Engineer: A lone arginine borders this helical site, next to a stretch of small and nonpolar side chains. It belongs to a DUF4351 domain-containing protein from Methanosarcinales.

The target sequence is: MIEDKLLKQSPLYDDLMEEGIEKGAEKSIITVLSARFGSVSARVSERIHSLRGRNSALLDELIKLAATVKDLSEFERKLDKMG

The starting minibinder, 94 residues long, is: SDEVDEMIGLLEELVDARGDEEAIQEIFRRAFSLLESMDDTVSVEDAEELVENIEEKLERAEDSDFLYGLQIALAVAAHALLDEAEEAEEEEAS

This is the structural model for those sequences.
Amino acid sequence: MIEDKLLKQSPLYDDLMEEGIEKGAEKSIITVLSARFGSVSARVSERIHSLRGRNSALLDELIKLAATVKDLSEFERKLDKMG
Amino acid sequence: SDEVDEMIGLLEELVDARGDEEAIQEIFRRAFSLLESMDDTVSVEDAEELVENIEEKLERAEDSDFLYGLQIALAVAAHALLDEAEEAEEEEAS
């Protein structure tokens, strides 16, 4: 059994913590969009999911975008411009 | 104002619902909808109070990426509301 302190010092711990943060951010983006505009299409959902693990700052920008766009179409257009 | 008081209550409910994702989603929906309904008719003082209250709760937030992300979304929306209120006040003064 790996002790908590040993786990926190390993590269595996950093990967697990980063994954949890990105999963939470993805869920937040979907929740914001759903609250404002109703259901989110599978395409948009999959696109947001595909950004996990590549750039955590991008997910933060998507939270801000989801909170400020006028409609879902604007969100989708801006999402499509992001790599 | 009554809308600001209602919003503050919803923010407290949101934090208190930690761990119950369905409740958090419903409370967030109500909170964001109320915030969007306030548009540029809200006073600058009221918008500032909302921003301050949301940011205070963010400073005390526990480590929860989901709830934290929703509170960030509320803070961003409240800052947009404050900007609109300030612009409306300036146009009335001109």
């Amino acid at each position: 059994m790996i002790e908590d302190k040993l786990l926190k010092q390993s590269p595996l711990y950093d990967d697990l913590m980063e994954e949890g943060i990105e999963k939470g951010a993805e869920k937040s983006i979907i929740t914001v969009l759903s609250a404002r505009f109703g259901s989110v299409s599978a395409r948009v959902s999959e696109r947001i999911h595909s950004l996990r693990g590549r750039n955590s700052a991008l997910l933060d920008e998507l939270i801000k975008l989801a909170a400020t766009v006028k409609d879902l179409s604007e969100f989708e257009r801006k999402l499509d411009k992001m790599g | 104002s009554d809308e600001v008081d209602e919003m503050i209550g919803l923010l407290e409910e949101l934090v208190d619902a930690r761990g119950d994702e369905e409740a958090i989603q419903e409370i967030f929906r109500r909170a964001f909808s109320l915030l969007e309904s306030m548009d540029d008719t809200v006073s600058v003082e009221d918008a500032e109070e909302l921003v301050e209250n949301i940011e205070e709760k963010l400073e005390r937030a526990e480590d929860s990426d989901f709830l934290y992300g929703l509170q960030i979304a509320l803070a961003v929306a409240a800052h947009a509301l404050l900007d609109e209120a300030e612009e409306a006040e300036e146009e009335e003064a001109s």

How is a swap judged?

Analyst: Structures and outcomes alike are computed, with a model's score rather than an assay giving each verdict. Every variant is made from the best design so far, the reference, and compared with it.

Engineer: What does I72K do in the binder's helix 4?

Analyst: It outperforms the start in silico and becomes the reference. Both side chains rest against target I63, but lysine also brings a like charge near target K64. Attraction to nearby target D60 may outweigh that repulsion.

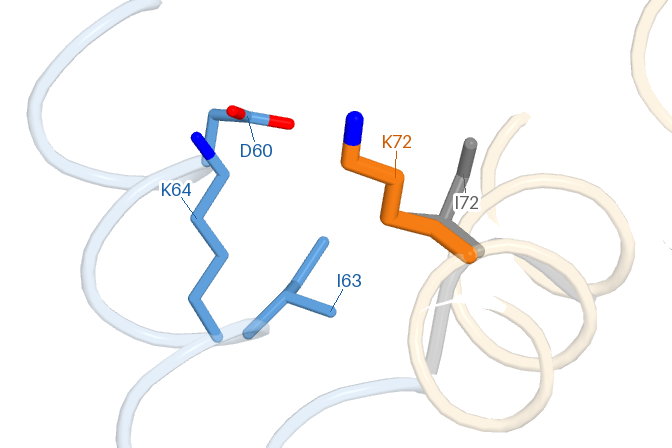
I72K beside target D60, I63 and K64, with the old side chain gray, the new one orange and target residues blue. These views use one predicted model apiece and draw its polar contacts as dashes; the description keeps to bonds found in a majority of the models.

Engineer: And G69S, in the same helix?

Analyst: Predicted binding is much weaker, so glycine stays. It grazes target S28 and I63, and serine adds only faint contact with G24 and A25. Binder F28 loses target V32 and A35, and binder K72 loses I63, suggesting that even a small side chain shifts the fit.

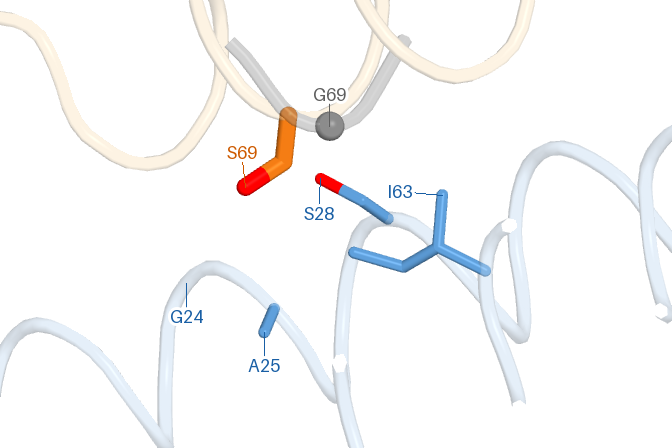
G69S with target G24, A25, S28 and I63.

Engineer: What about Q25L, in helix 2?

Analyst: It underperforms in silico and is dropped. Glutamine lies against target T31, whereas leucine meets A35 instead. The nonpolar contact apparently does not replace what glutamine offers beside the threonine.

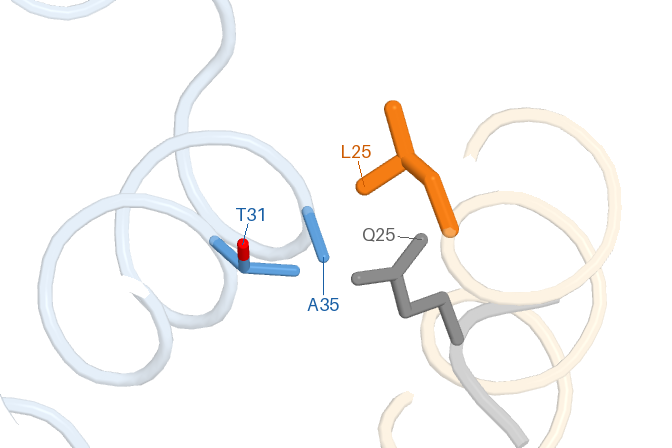
Q25L with target T31 and A35.

Engineer: How does F32R fare on that helix?

Analyst: It is predicted to be strongly deleterious. The phenylalanine sits against target R36 and A67, while the arginine cannot be placed reliably. Trading a ring for a positive charge beside R36 is a plausible cause.

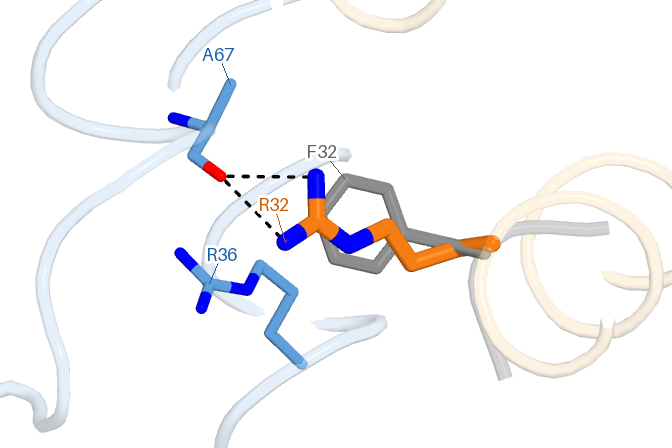
F32R with target R36 and A67.

Engineer: What happens with Q25A?

Analyst: It is inferior by the score. Alanine scarcely reaches target T31. Binder F28 loses target V32 and A35, and binder F32 trades target A67 for V32, so glutamine may help position helix 2.

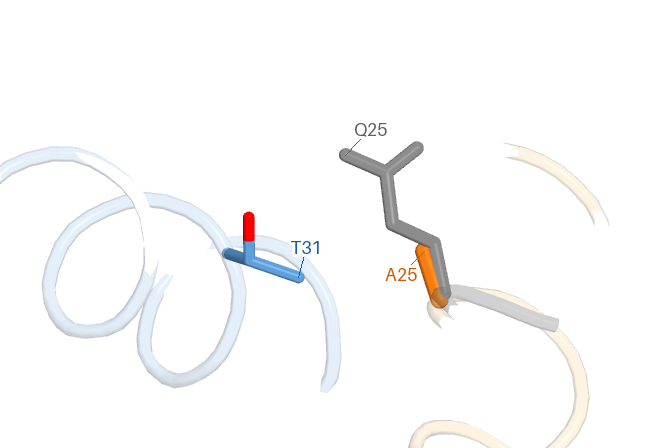
Q25A with target T31.

Engineer: And V76Y, in helix 4?

Analyst: Predicted binding is stronger, making this the new reference. Valine touches target K64 and A67; tyrosine lies against I63 and K64 and hydrogen-bonds to D60. Binder K72 gives up target I63, but the ring probably covers that patch better than valine can.

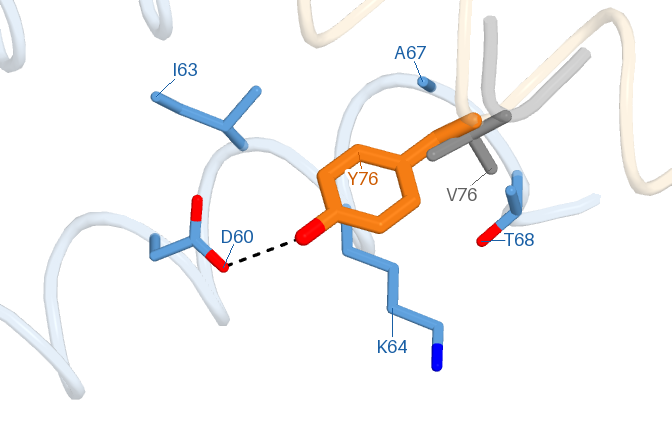
V76Y with target D60, I63, K64, A67 and T68.

Engineer: What does D65P do in the loop before that helix?

Analyst: It is predicted to be neutral, and aspartate stays. Proline keeps contact with target I21, but lacks aspartate's hydrogen bond to that residue's backbone and its contact with G20. The backbone bond from binder F66 to target S28 also goes, so these bonds seem dispensable.

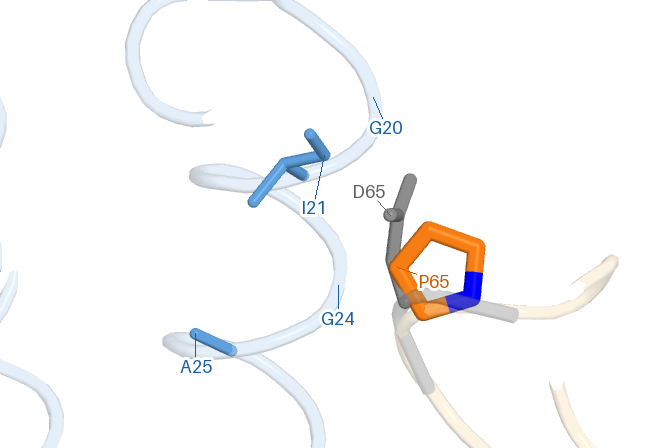
D65P with target G20, I21, G24 and A25.

Engineer: How about A77S, in helix 4?

Analyst: It underperforms the reference in silico. Either residue only brushes target A67, yet binder F28 loses target V32 and A35, and binder F32 shifts from A67 to V32. A hydroxyl may be unwelcome in this nonpolar spot.

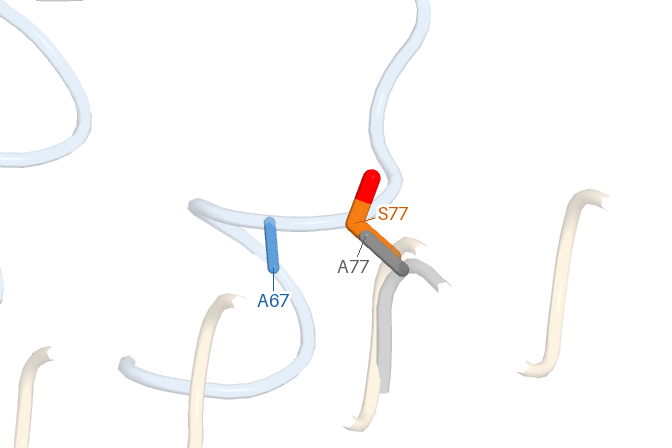
A77S with target A67.

Engineer: And A73E, one turn earlier?

Analyst: This variant is far inferior by the score. Alanine lightly touches target V32, I63 and A67. Glutamate presses against S28, V32 and I63, and hydrogen-bonds to S28 and the I29 backbone. Burying a charge in so little room probably costs more than those bonds return, and binder F28 loses target A35.

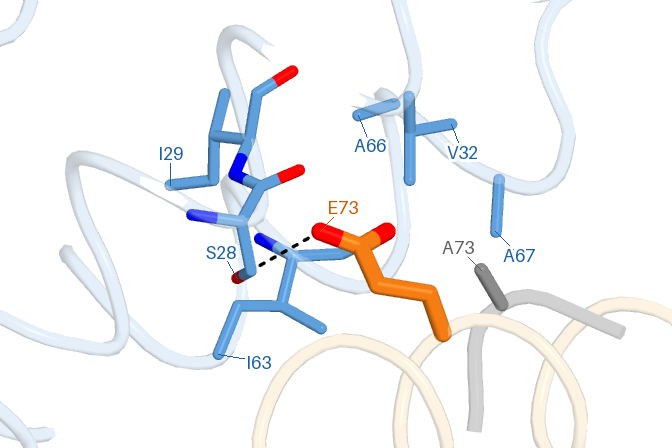
A73E with target S28, I29, V32, I63, A66 and A67.

Engineer: What comes of G69V?

Analyst: Predicted binding is weaker. Valine settles against target A25, S28 and I63, where glycine makes little contact, and binder K72 loses the salt bridge it has with target D60 in the reference. Crowding is plausible, though size cannot explain why serine suffers more.

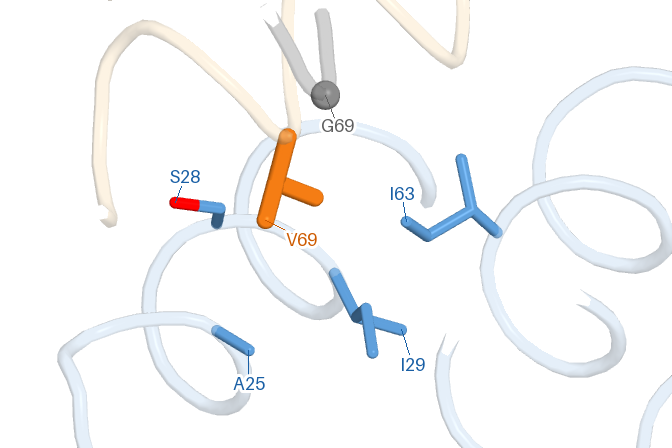
G69V with target A25, S28, I29 and I63.

Engineer: What about F66Q, at the start of helix 4?

Analyst: It ties with the reference by the score and is not kept. The ring spans target K27, S28 and T31, while glutamine only skims S28. A new contact between binder D63 and target I21 may partly compensate.

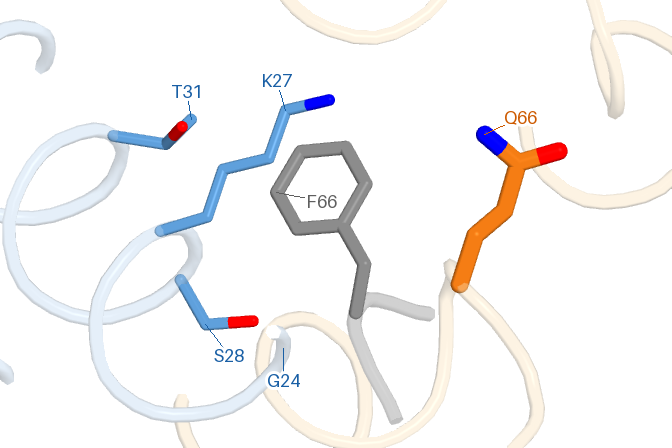
F66Q with target G24, K27, S28 and T31.

Engineer: And R29K, in helix 2?

Analyst: Predicted binding is essentially unchanged, so arginine stays. Both residues lean on target A35, which presumably accepts either long side chain.

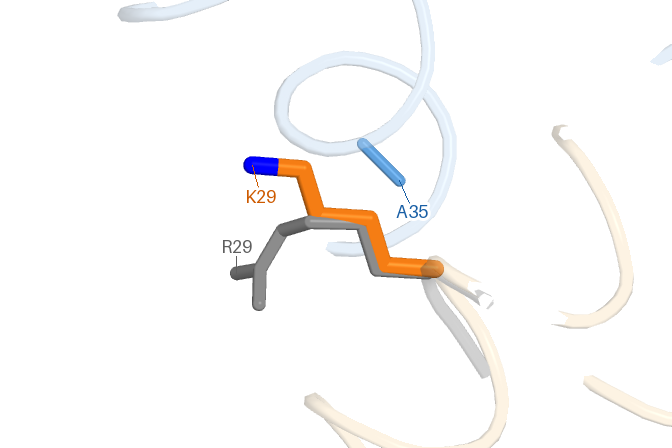
R29K with target A35.

Engineer: What if F32M comes together with A61G in the loop and A80T in helix 4?

Analyst: The set is predicted to be neutral and is left behind. Methionine keeps target R36 but loses A67, and binder K72 regains target I63. Binder position 61 has no lasting contact either way, and position 80 still only grazes target T68. Individual effects could be small or could cancel.

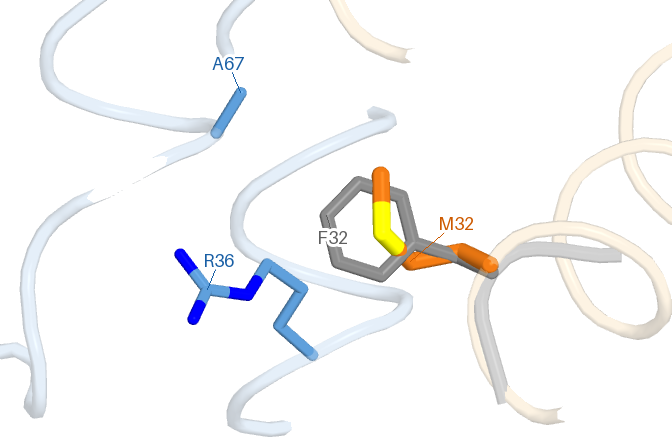
F32M with target R36 and A67.

Engineer: How does A73M do?

Analyst: It underperforms by a wide margin in silico. Methionine replaces alanine's light touch with close contact to target S28, I29, V32, I63 and A67. However, binder F66 and Y76 lose their hydrogen bonds, and binder F28 loses target A35. Since an uncharged residue also suffers here, bulk is the likely problem shared with glutamate.

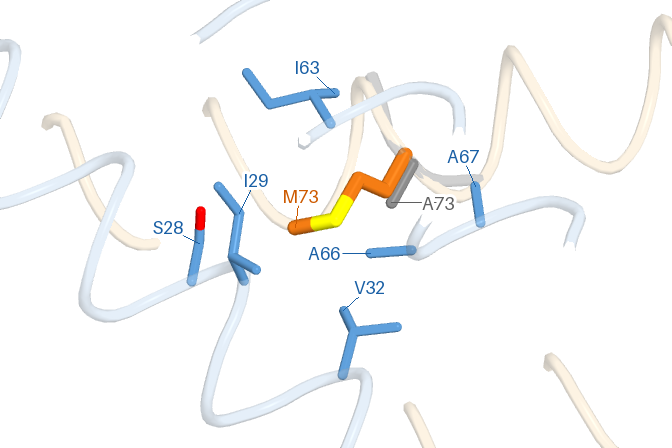
A73M with target S28, I29, V32, I63, A66 and A67.

Engineer: And Y76F?

Analyst: The two are level by the score, and tyrosine remains. Phenylalanine keeps target I63 and K64 without the hydrogen bond to D60. This isolates the hydroxyl and suggests that the ring supplies most of the predicted gain over valine.

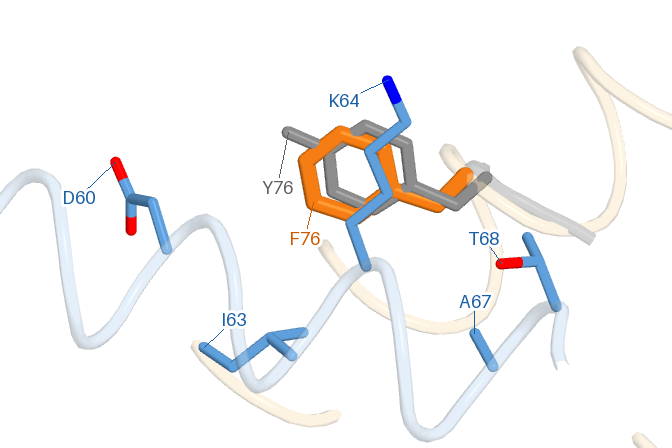
Y76F with target D60, I63, K64, A67 and T68.

Engineer: What about E26R in helix 2, combined with F66Y and A93N in helix 4?

Analyst: The combination is predicted to be beneficial, and all three enter the reference. Tyrosine keeps the contacts with target K27, S28 and T31 and the backbone bond to S28, adding a hydrogen bond to T31. Binder positions 26 and 93 make no persistent target contact before or after. The new bond may help, but no swap can be credited alone.

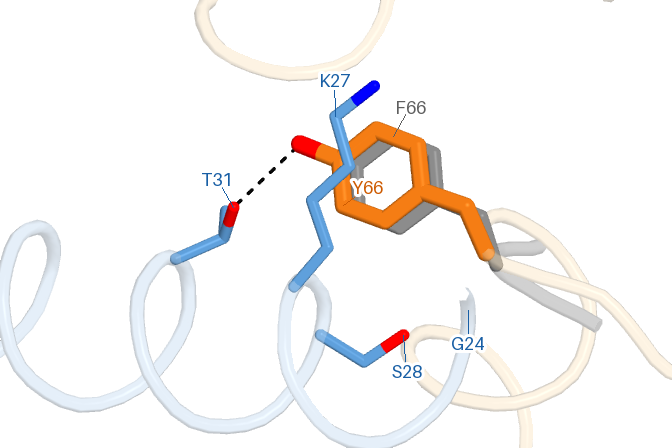
F66Y with target G24, K27, S28 and T31.

Engineer: What does R29K do on this reference?

Analyst: Again it is predicted to be neutral and is not adopted. Lysine meets target A35 just as arginine does.

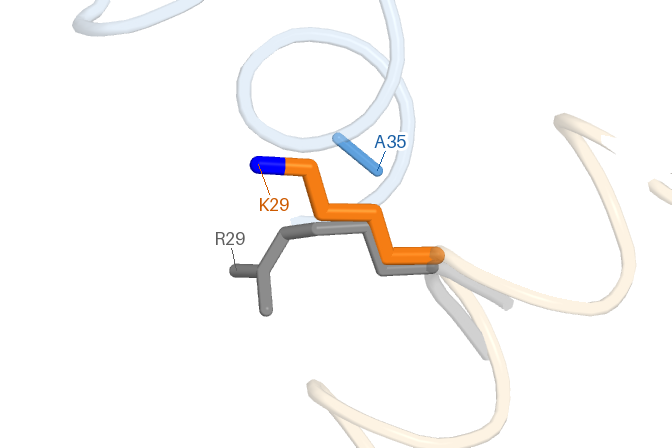
R29K with target A35.

Engineer: And Q25H?

Analyst: Predicted binding is weaker. Glutamine now only brushes target T31, whereas histidine sits against T31 and S34. Despite some contacts gained elsewhere, binder F28 loses target A35, binder E36 loses its salt bridge with target R36, and binder S64 leaves target I21. The ring may nudge helix 2 out of place.

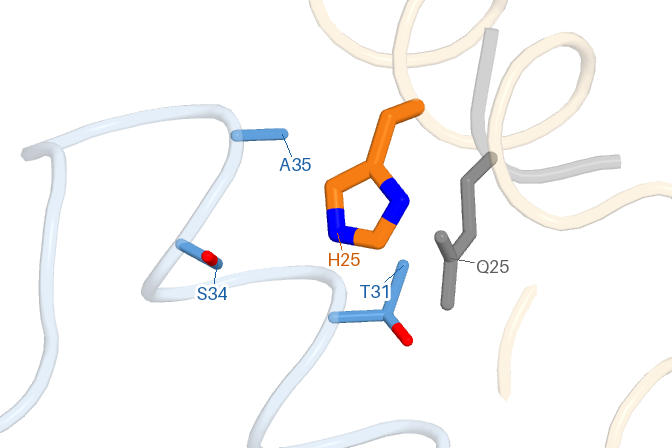
Q25H with target T31, S34 and A35.

Engineer: Which design comes out best overall?

Analyst: The one carrying I72K, V76Y, E26R, F66Y and A93N. It far outperforms the start in silico, and its interface is predicted with confidence.

Its sequence is: SDEVDEMIGLLEELVDARGDEEAIQRIFRRAFSLLESMDDTVSVEDAEELVENIEEKLERAEDSDYLYGLQKALAYAAHALLDEAEEAEEEENS

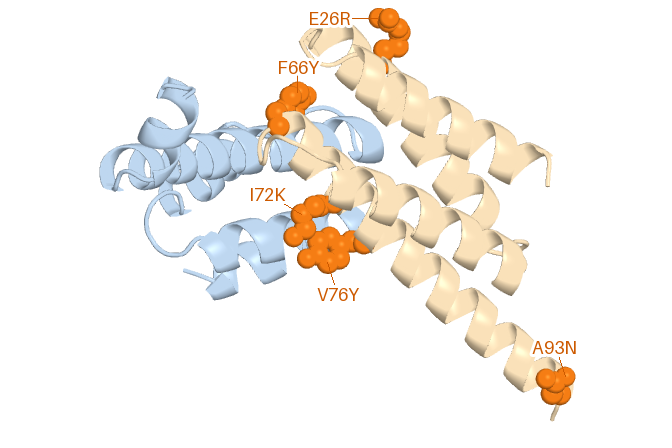
The final complex, with the target pale blue, the binder pale orange and side chains that differ from the start as orange spheres.

Engineer: So what does this target want from a binder?

Analyst: On binder helix 4, the predictions favor an aromatic ring at 76 against target I63 and K64, with the hydroxyl optional, and lysine at 72 paired with target D60. Binder Y66 and L70 cover target S28 and T31, although glutamine does about as well as phenylalanine at 66.

On helix 2, the favored design sets binder F28 against target V32 and A35, and binder F32 against target R36 and A67. Salt bridges flank them, from binder E21 to target K27 and from binder E36 to target R36. The roles of binder E21, F28, E36 and L70 rest on modelled contacts alone, though F28 loses contact in many of the weaker variants. Binder position 29 takes arginine or lysine, and loop position 65 tolerates proline.

The predictions also favor keeping binder G69 and A73 small, A77 as alanine rather than serine, and Q25 over leucine, alanine or histidine. They argue most strongly against arginine at 32, serine at 69 and bulk at 73, where added local contacts come with losses elsewhere in the interface.